# Designing a nanobody against a DUF1659 protein

The target is a DUF1659 domain-containing protein from Bacillota.

Target sequence: MAMENVKEKLALKLELDGGMVNGKQKILSKTFSQIKTTADDGNLHTAAKTIANLQQKSLLKVQKVETTTLINQ

Starting nanobody, numbered sequentially: QVQLVESGGGLVQAGGSLRLSCAASGITLSDYVLAWYRQDPGKQRALVARITSFGFTTYDDSVKGRFTISRDNAKNTVHLQMNSLKPEDTAVYYCNALNVDKREAYWGQGTQVTVSS

Backbone model:
Amino acid sequence: MAMENVKEKLALKLELDGGMVNGKQKILSKTFSQIKTTADDGNLHTAAKTIANLQQKSLLKVQKVETTTLINQ
Amino acid sequence: QVQLVESGGGLVQAGGSLRLSCAASGITLSDYVLAWYRQDPGKQRALVARITSFGFTTYDDSVKGRFTISRDNAKNTVHLQMNSLKPEDTAVYYCNALNVDKREAYWGQGTQVTVSS
């Protein structure tokens, strides 16, 4: 048996600095789904930085979230 | 027990430089977002510089080109190189470590920076 991977979904998840609210650091999460599964990691990272800059918020974390189906052939 | 301990503050003439250091114990900083904040009397702490676990840096507009944040994961430290200091840079500076996934933040005790004319 051979296993084959099929990339079905790719999402980009950003964690942004929401500022200090009542003395507590607030974190804002944004998820961008329907990203091409062939997207280059460098381009994704640059896009995340650009999005954060346009929103005037500090970028805390960037994640690529992939869903892959394992196919037994 | 988690501790963040700042050092390197003090009195310096305008135009001078200081290097702030922050050493952590009880946590490993490599997975943390690290930052320096400043606090003026009667005000909330304000972000000065931030460096993420993947190396992205963010600076307040007032310090861009003069201050540099860096991290040394092997020594479990974060630093703020402060060049071309101005009297308006006078404040208490705080080291901050944030674990984004756990929503947990740690703060140092603060170190005074005083810039004289």

All structures and effects on binding described here come from computation, not experiment.

## The binding loops and nearby framework

Problem: Binder Phe56 rests against target His45, Lys49 and Leu59. Binder Leu98 and Arg103 touch target Ile27, and the arginine also bonds to target Glu15 and Ser29. What follows from changing Phe56 to Val, Leu98 to Arg and Arg103 to Ser?

Solution: The modelled interaction gets much weaker. No reliable pose emerges, and the three effects cannot be separated.

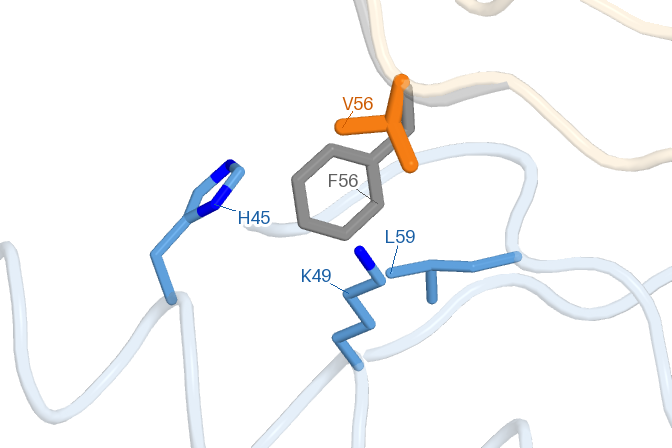
Phe56 to Val, overlaid on the earlier pose, with the old side chain gray, the new one orange, and target His45, Lys49 and Leu59 blue. Here and below, any dashes link polar atoms that lie close in one sampled model; the text counts only contacts that most of the models share.

Problem: Binder Arg50 forms a salt bridge with target Asp17 and lies against Leu60. Both it and binder Thr58 hydrogen-bond to target Ser58, while binder Ala105 grazes target Gln25. How do Arg50 to Pro, Thr58 to Arg and Ala105 to Leu fare together?

Solution: The predicted loss is large. The binder's placement becomes uncertain, perhaps partly because proline cannot supply arginine's bonds.

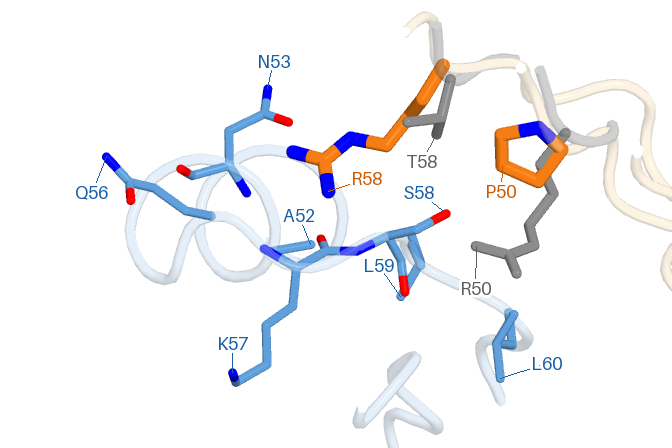
Arg50 to Pro and Thr58 to Arg, overlaid on the earlier pose near target Ser58 and Leu60.

Problem: Binder Phe54, in CDR2, touches target His45, Lys61 and Val62. What does Phe54 to Tyr do?

Solution: It is predicted to be neutral and is not kept. Tyrosine makes no lasting target contact, suggesting that the original ring contributes little.

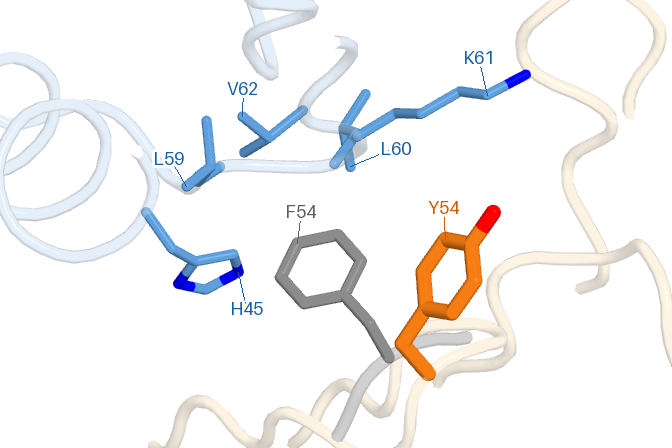
Phe54 to Tyr beside target His45, Lys61 and Val62.

Problem: Binder Leu98, in CDR3, sits against target Ile27. What is the effect of Leu98 to Asp?

Solution: It is computed to be highly unfavorable. There is no dependable pose, but placing a charge against nonpolar isoleucine is probably costly.

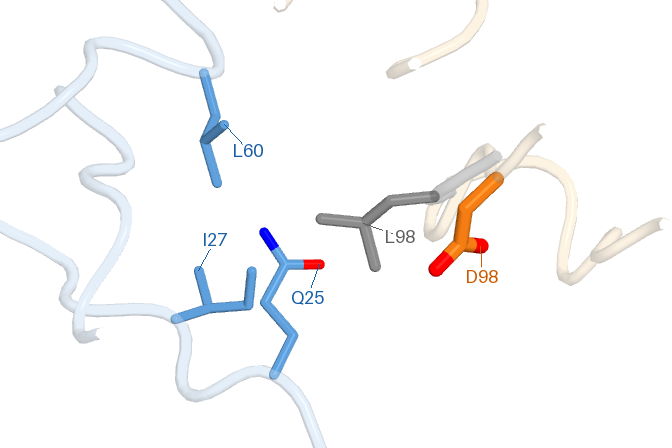
Leu98 to Asp near target Gln25, Ile27 and Leu60.

Problem: What if the binder's ring beside target His45, Lys61 and Val62 becomes a flexible chain, through Phe54 to Met?

Solution: The modelled interaction is about unchanged, and Phe54 stays. Methionine finds no stable contact, and binder Phe56 leaves target Lys49. Bulky packing at position 54 again looks dispensable.

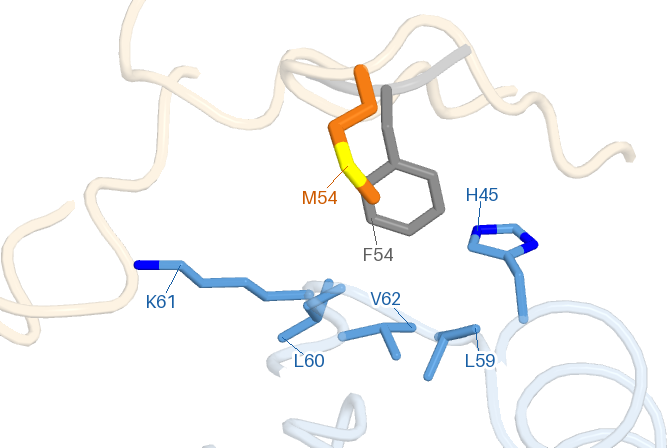
Phe54 to Met beside target His45, Lys61 and Val62.

Problem: Glutamate is one carbon longer than aspartate. How does binder Leu98 to Glu fare at the contact with target Ile27?

Solution: It is predicted to be strongly deleterious. The pose is unresolved, and extra reach apparently does not offset the charge.

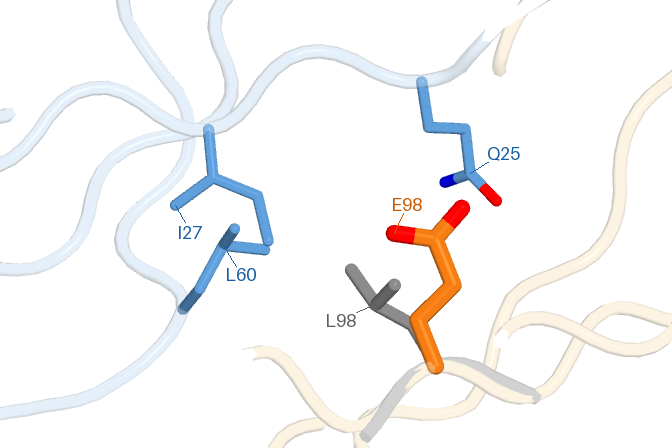
Leu98 to Glu, overlaid on the earlier pose near target Ile27 and Leu60.

Problem: Binder Leu98 to Phe offers target Ile27 an aromatic neighbor instead. What happens?

Solution: The modelled interaction gets weaker, though less so than with the acids. No trustworthy pose results. Shape seems to matter here as well as hydrophobicity.

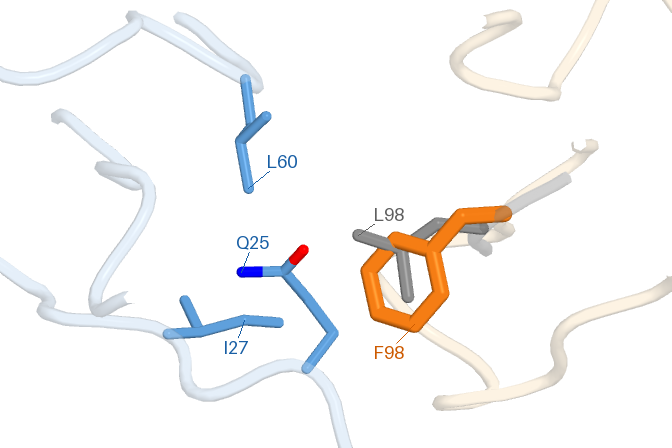
Leu98 to Phe near target Gln25, Ile27 and Leu60.

Problem: Binder Arg50 bonds to target Asp17 and Ser58, binder Thr52 touches target Leu60, and binder Asn96 hydrogen-bonds to target Gln25. What comes of Arg50 to Gly, Thr52 to Leu and Asn96 to Asp?

Solution: A large predicted loss leaves the starting nanobody as the best design so far. Removing arginine is a plausible cause, but there is no reliable pose, and any of the changes could contribute.

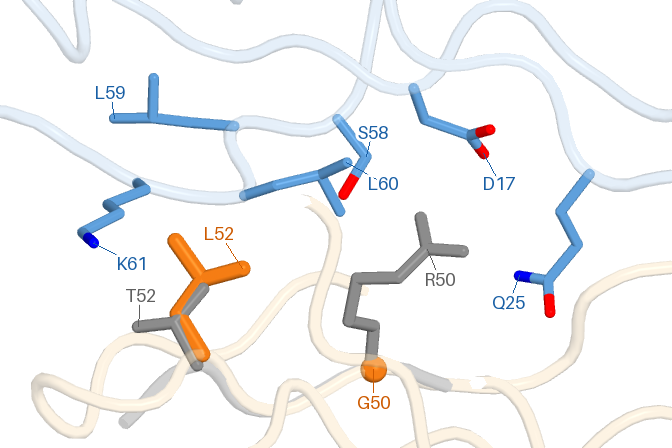
Arg50 to Gly and Thr52 to Leu, overlaid on the earlier pose near target Asp17, Ser58 and Leu60.

## Around target Leu60 and the neighboring helix

Problem: Binder Thr52 meets target Leu60, binder Phe56 meets target His45, Lys49 and Leu59, and binder Ala105 brushes target Gln25. What do Thr52 to Ile, Phe56 to Tyr and Ala105 to Gly do together?

Solution: The modelled interaction gets stronger, and this mutant becomes the best design so far. Ile52 reaches both Leu59 and Leu60, Tyr56 retains His45 and Lys49, and Gly105 still brushes Gln25. Hydrogen bonds from binder Tyr37 to target Gln25 and binder Thr58 to target Ser58 disappear. Broader nonpolar packing by Ile52 may help, though this mutant does not isolate it.

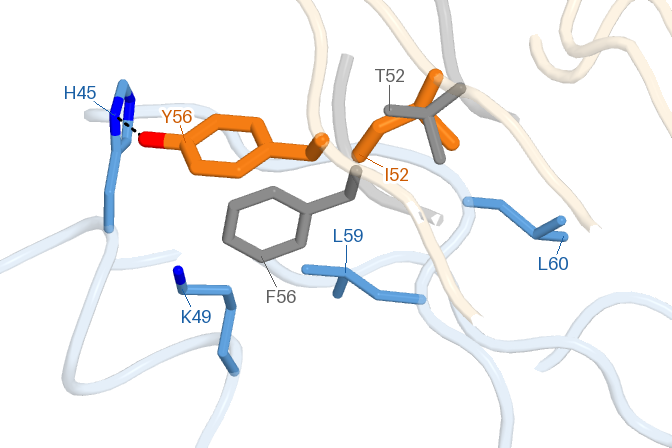
Phe56 to Tyr and Thr52 to Ile with target His45, Lys49, Leu59 and Leu60.

Problem: Binder Arg50 engages target Asp17, Ser58 and Leu60. How does Arg50 to Asn fare?

Solution: It is computed to be unfavorable. Asparagine keeps only the Ser58 hydrogen bond, and binder Leu98 loses a contact with Leu60. Binder Thr58 regains Ser58 and binder Gln44 reaches target Met20, but these apparently cannot replace arginine's salt bridge and packing.

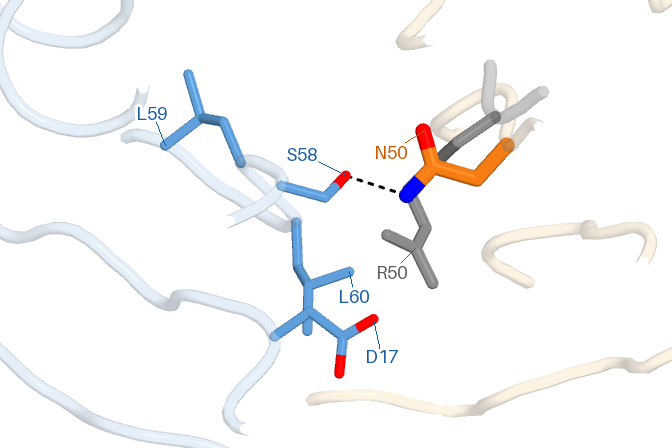
Arg50 to Asn near target Asp17, Ser58 and Leu60.

Problem: Binder Val100 lies among target Glu15, Ile27, Leu60 and Lys61. What does Val100 to Glu do?

Solution: The modelled interaction weakens sharply, with no dependable pose. Nonpolar neighbors and repulsion from Glu15 probably outweigh any attraction to Lys61.

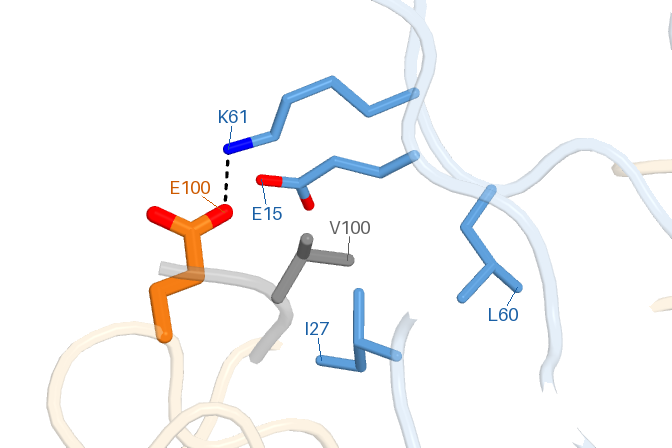
Val100 to Glu among target Glu15, Ile27, Leu60 and Lys61.

Problem: Binder Tyr56 leans on the target's helical His45 and Lys49. What follows from Tyr56 to Glu?

Solution: The change is predicted to be neutral, so Tyr56 stays. Glutamate trades ring packing for a salt bridge with Lys49, while binder Val33 and Leu98 lose contact with target Leu60. These effects may cancel.

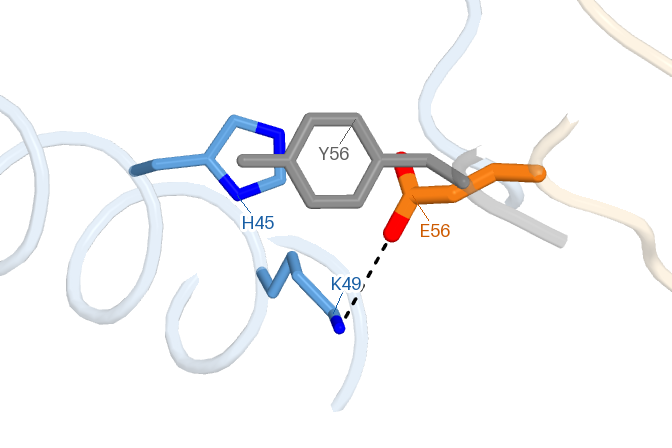
Tyr56 to Glu beside target His45 and Lys49.

Problem: Binder Val33 touches target Leu60, binder Arg50 pairs with target Asp17, and binder Tyr56 rests on target His45 and Lys49. What about Val33 to Thr, Arg50 to Phe and Tyr56 to Ile together?

Solution: The combination is computed to be very unfavorable and cannot be placed reliably. Losing the salt bridge may contribute, as in the other Arg50 mutants.

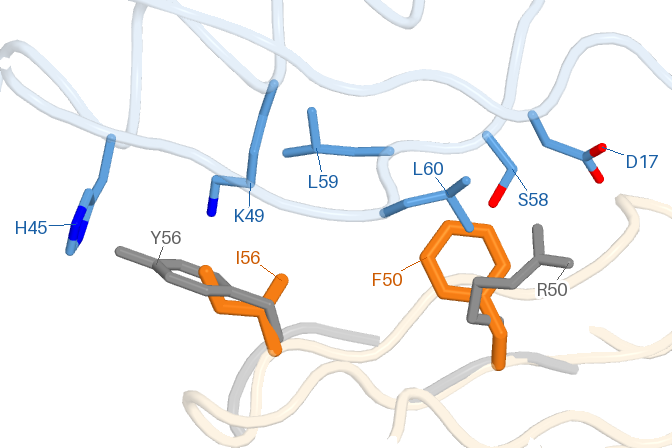
Arg50 to Phe and Tyr56 to Ile, overlaid on the earlier pose near target Asp17, His45 and Lys49.

Problem: Binder Val33 contacts target Leu60 from CDR1. What is the effect of Val33 to Pro?

Solution: It is predicted to be beneficial and is carried forward. Proline still touches Leu60. Binder Tyr37, Gln44 and Phe54 gain contacts with target Gln25, Met20 and His45, respectively. Binder Val100 leaves target Lys61, and binder Arg50 loses packing against target Asp17 but keeps the salt bridge. Proline may stiffen the loop and adjust how the binder sits.

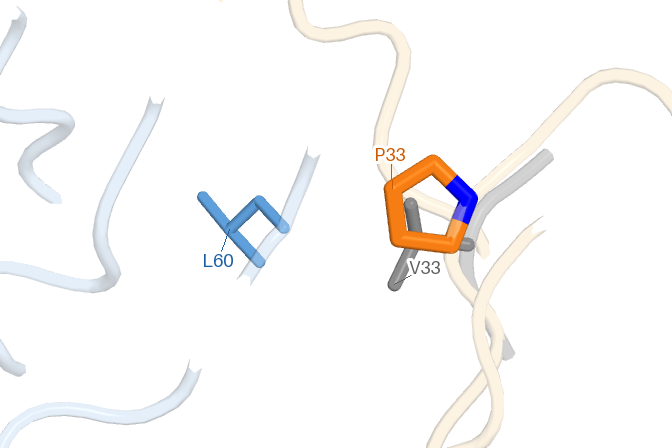
Val33 to Pro beside target Leu60.

Problem: Binder Ile52 spans target Leu59 and Leu60. What happens when Ile52 to Val removes one carbon?

Solution: The result is a predicted loss. Valine scarcely reaches either leucine, and binder Phe54 leaves target Val62. Binder Tyr56 gains a hydrogen bond to target His45 and binder Arg103 a salt bridge with target Glu15, yet packing against the leucines seems to matter more.

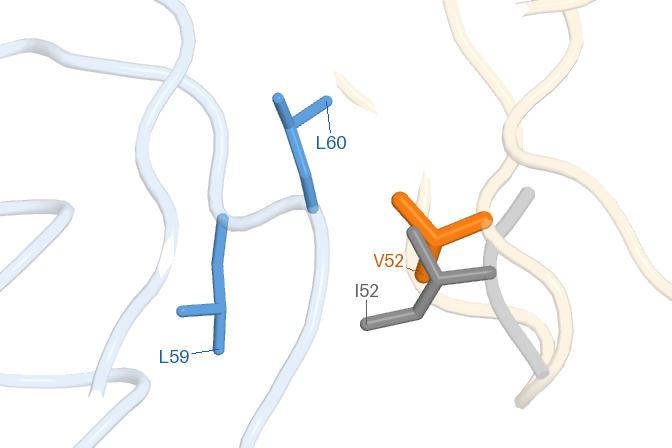
Ile52 to Val beside target Leu59 and Leu60.

Problem: Binder Phe54 now touches target His45 and Val62. How does Phe54 to Thr fare?

Solution: A predicted gain makes this the best design so far. Threonine both touches and hydrogen-bonds to His45, while binder Arg103 loses its bond to target Ser29. A short polar side chain may fit the histidine in a way that tyrosine and methionine, tried in an earlier background, do not.

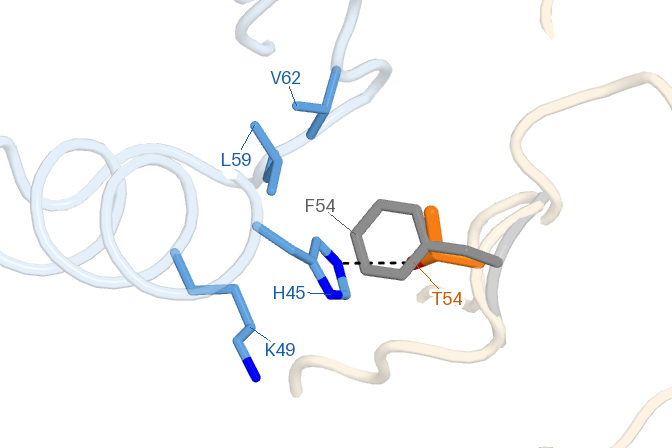
Phe54 to Thr near target His45 and Val62.

## The strand surface at target Ile27

Problem: Binder Leu98 now nestles against target Gln25, Ile27 and Leu60. What does Leu98 to Arg do alone?

Solution: It is predicted to be strongly deleterious, and leucine stays. No reliable pose emerges. This largely nonpolar patch appears to reject charge of either sign.

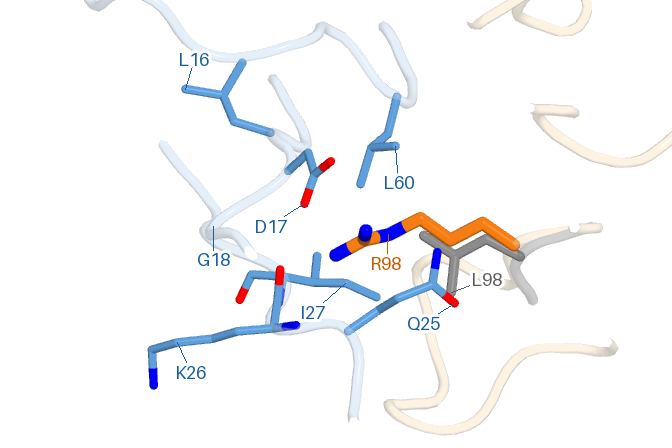
Leu98 to Arg, overlaid on the earlier pose near target Gln25, Ile27 and Leu60.

## What this target wants

The best design overall carries Val33 to Pro, Thr52 to Ile, Phe54 to Thr, Phe56 to Tyr and Ala105 to Gly. Its modelled interaction is much stronger than the starting nanobody's, with moderate confidence in the predicted interface.

Final sequence: QVQLVESGGGLVQAGGSLRLSCAASGITLSDYPLAWYRQDPGKQRALVARIISTGYTTYDDSVKGRFTISRDNAKNTVHLQMNSLKPEDTAVYYCNALNVDKREGYWGQGTQVTVSS

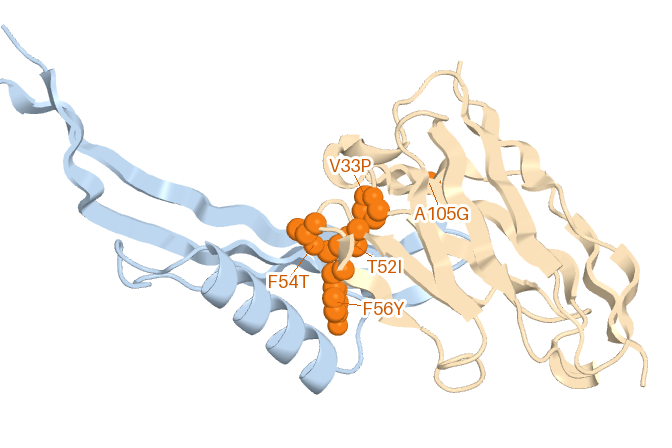
The final complex, with the target pale blue, the binder pale orange and changed side chains as orange spheres.

The predictions favor nonpolar side chains over target Ile27, Leu59 and Leu60, supplied by binder Pro33, Ile52, Leu98 and Val100. Around these, they favor binder Arg50 paired with target Asp17 and binder Thr54 bonded to target His45. Binder position 56 accepts tyrosine or glutamate. Binder Tyr37, Asn96 and Trp107 contact target Gln25, and binder Asp101 pairs with target Lys61, though none is tested alone.

The predictions argue against charge or phenylalanine at binder position 98, glutamate at 100, shortening Ile52 and replacing Arg50.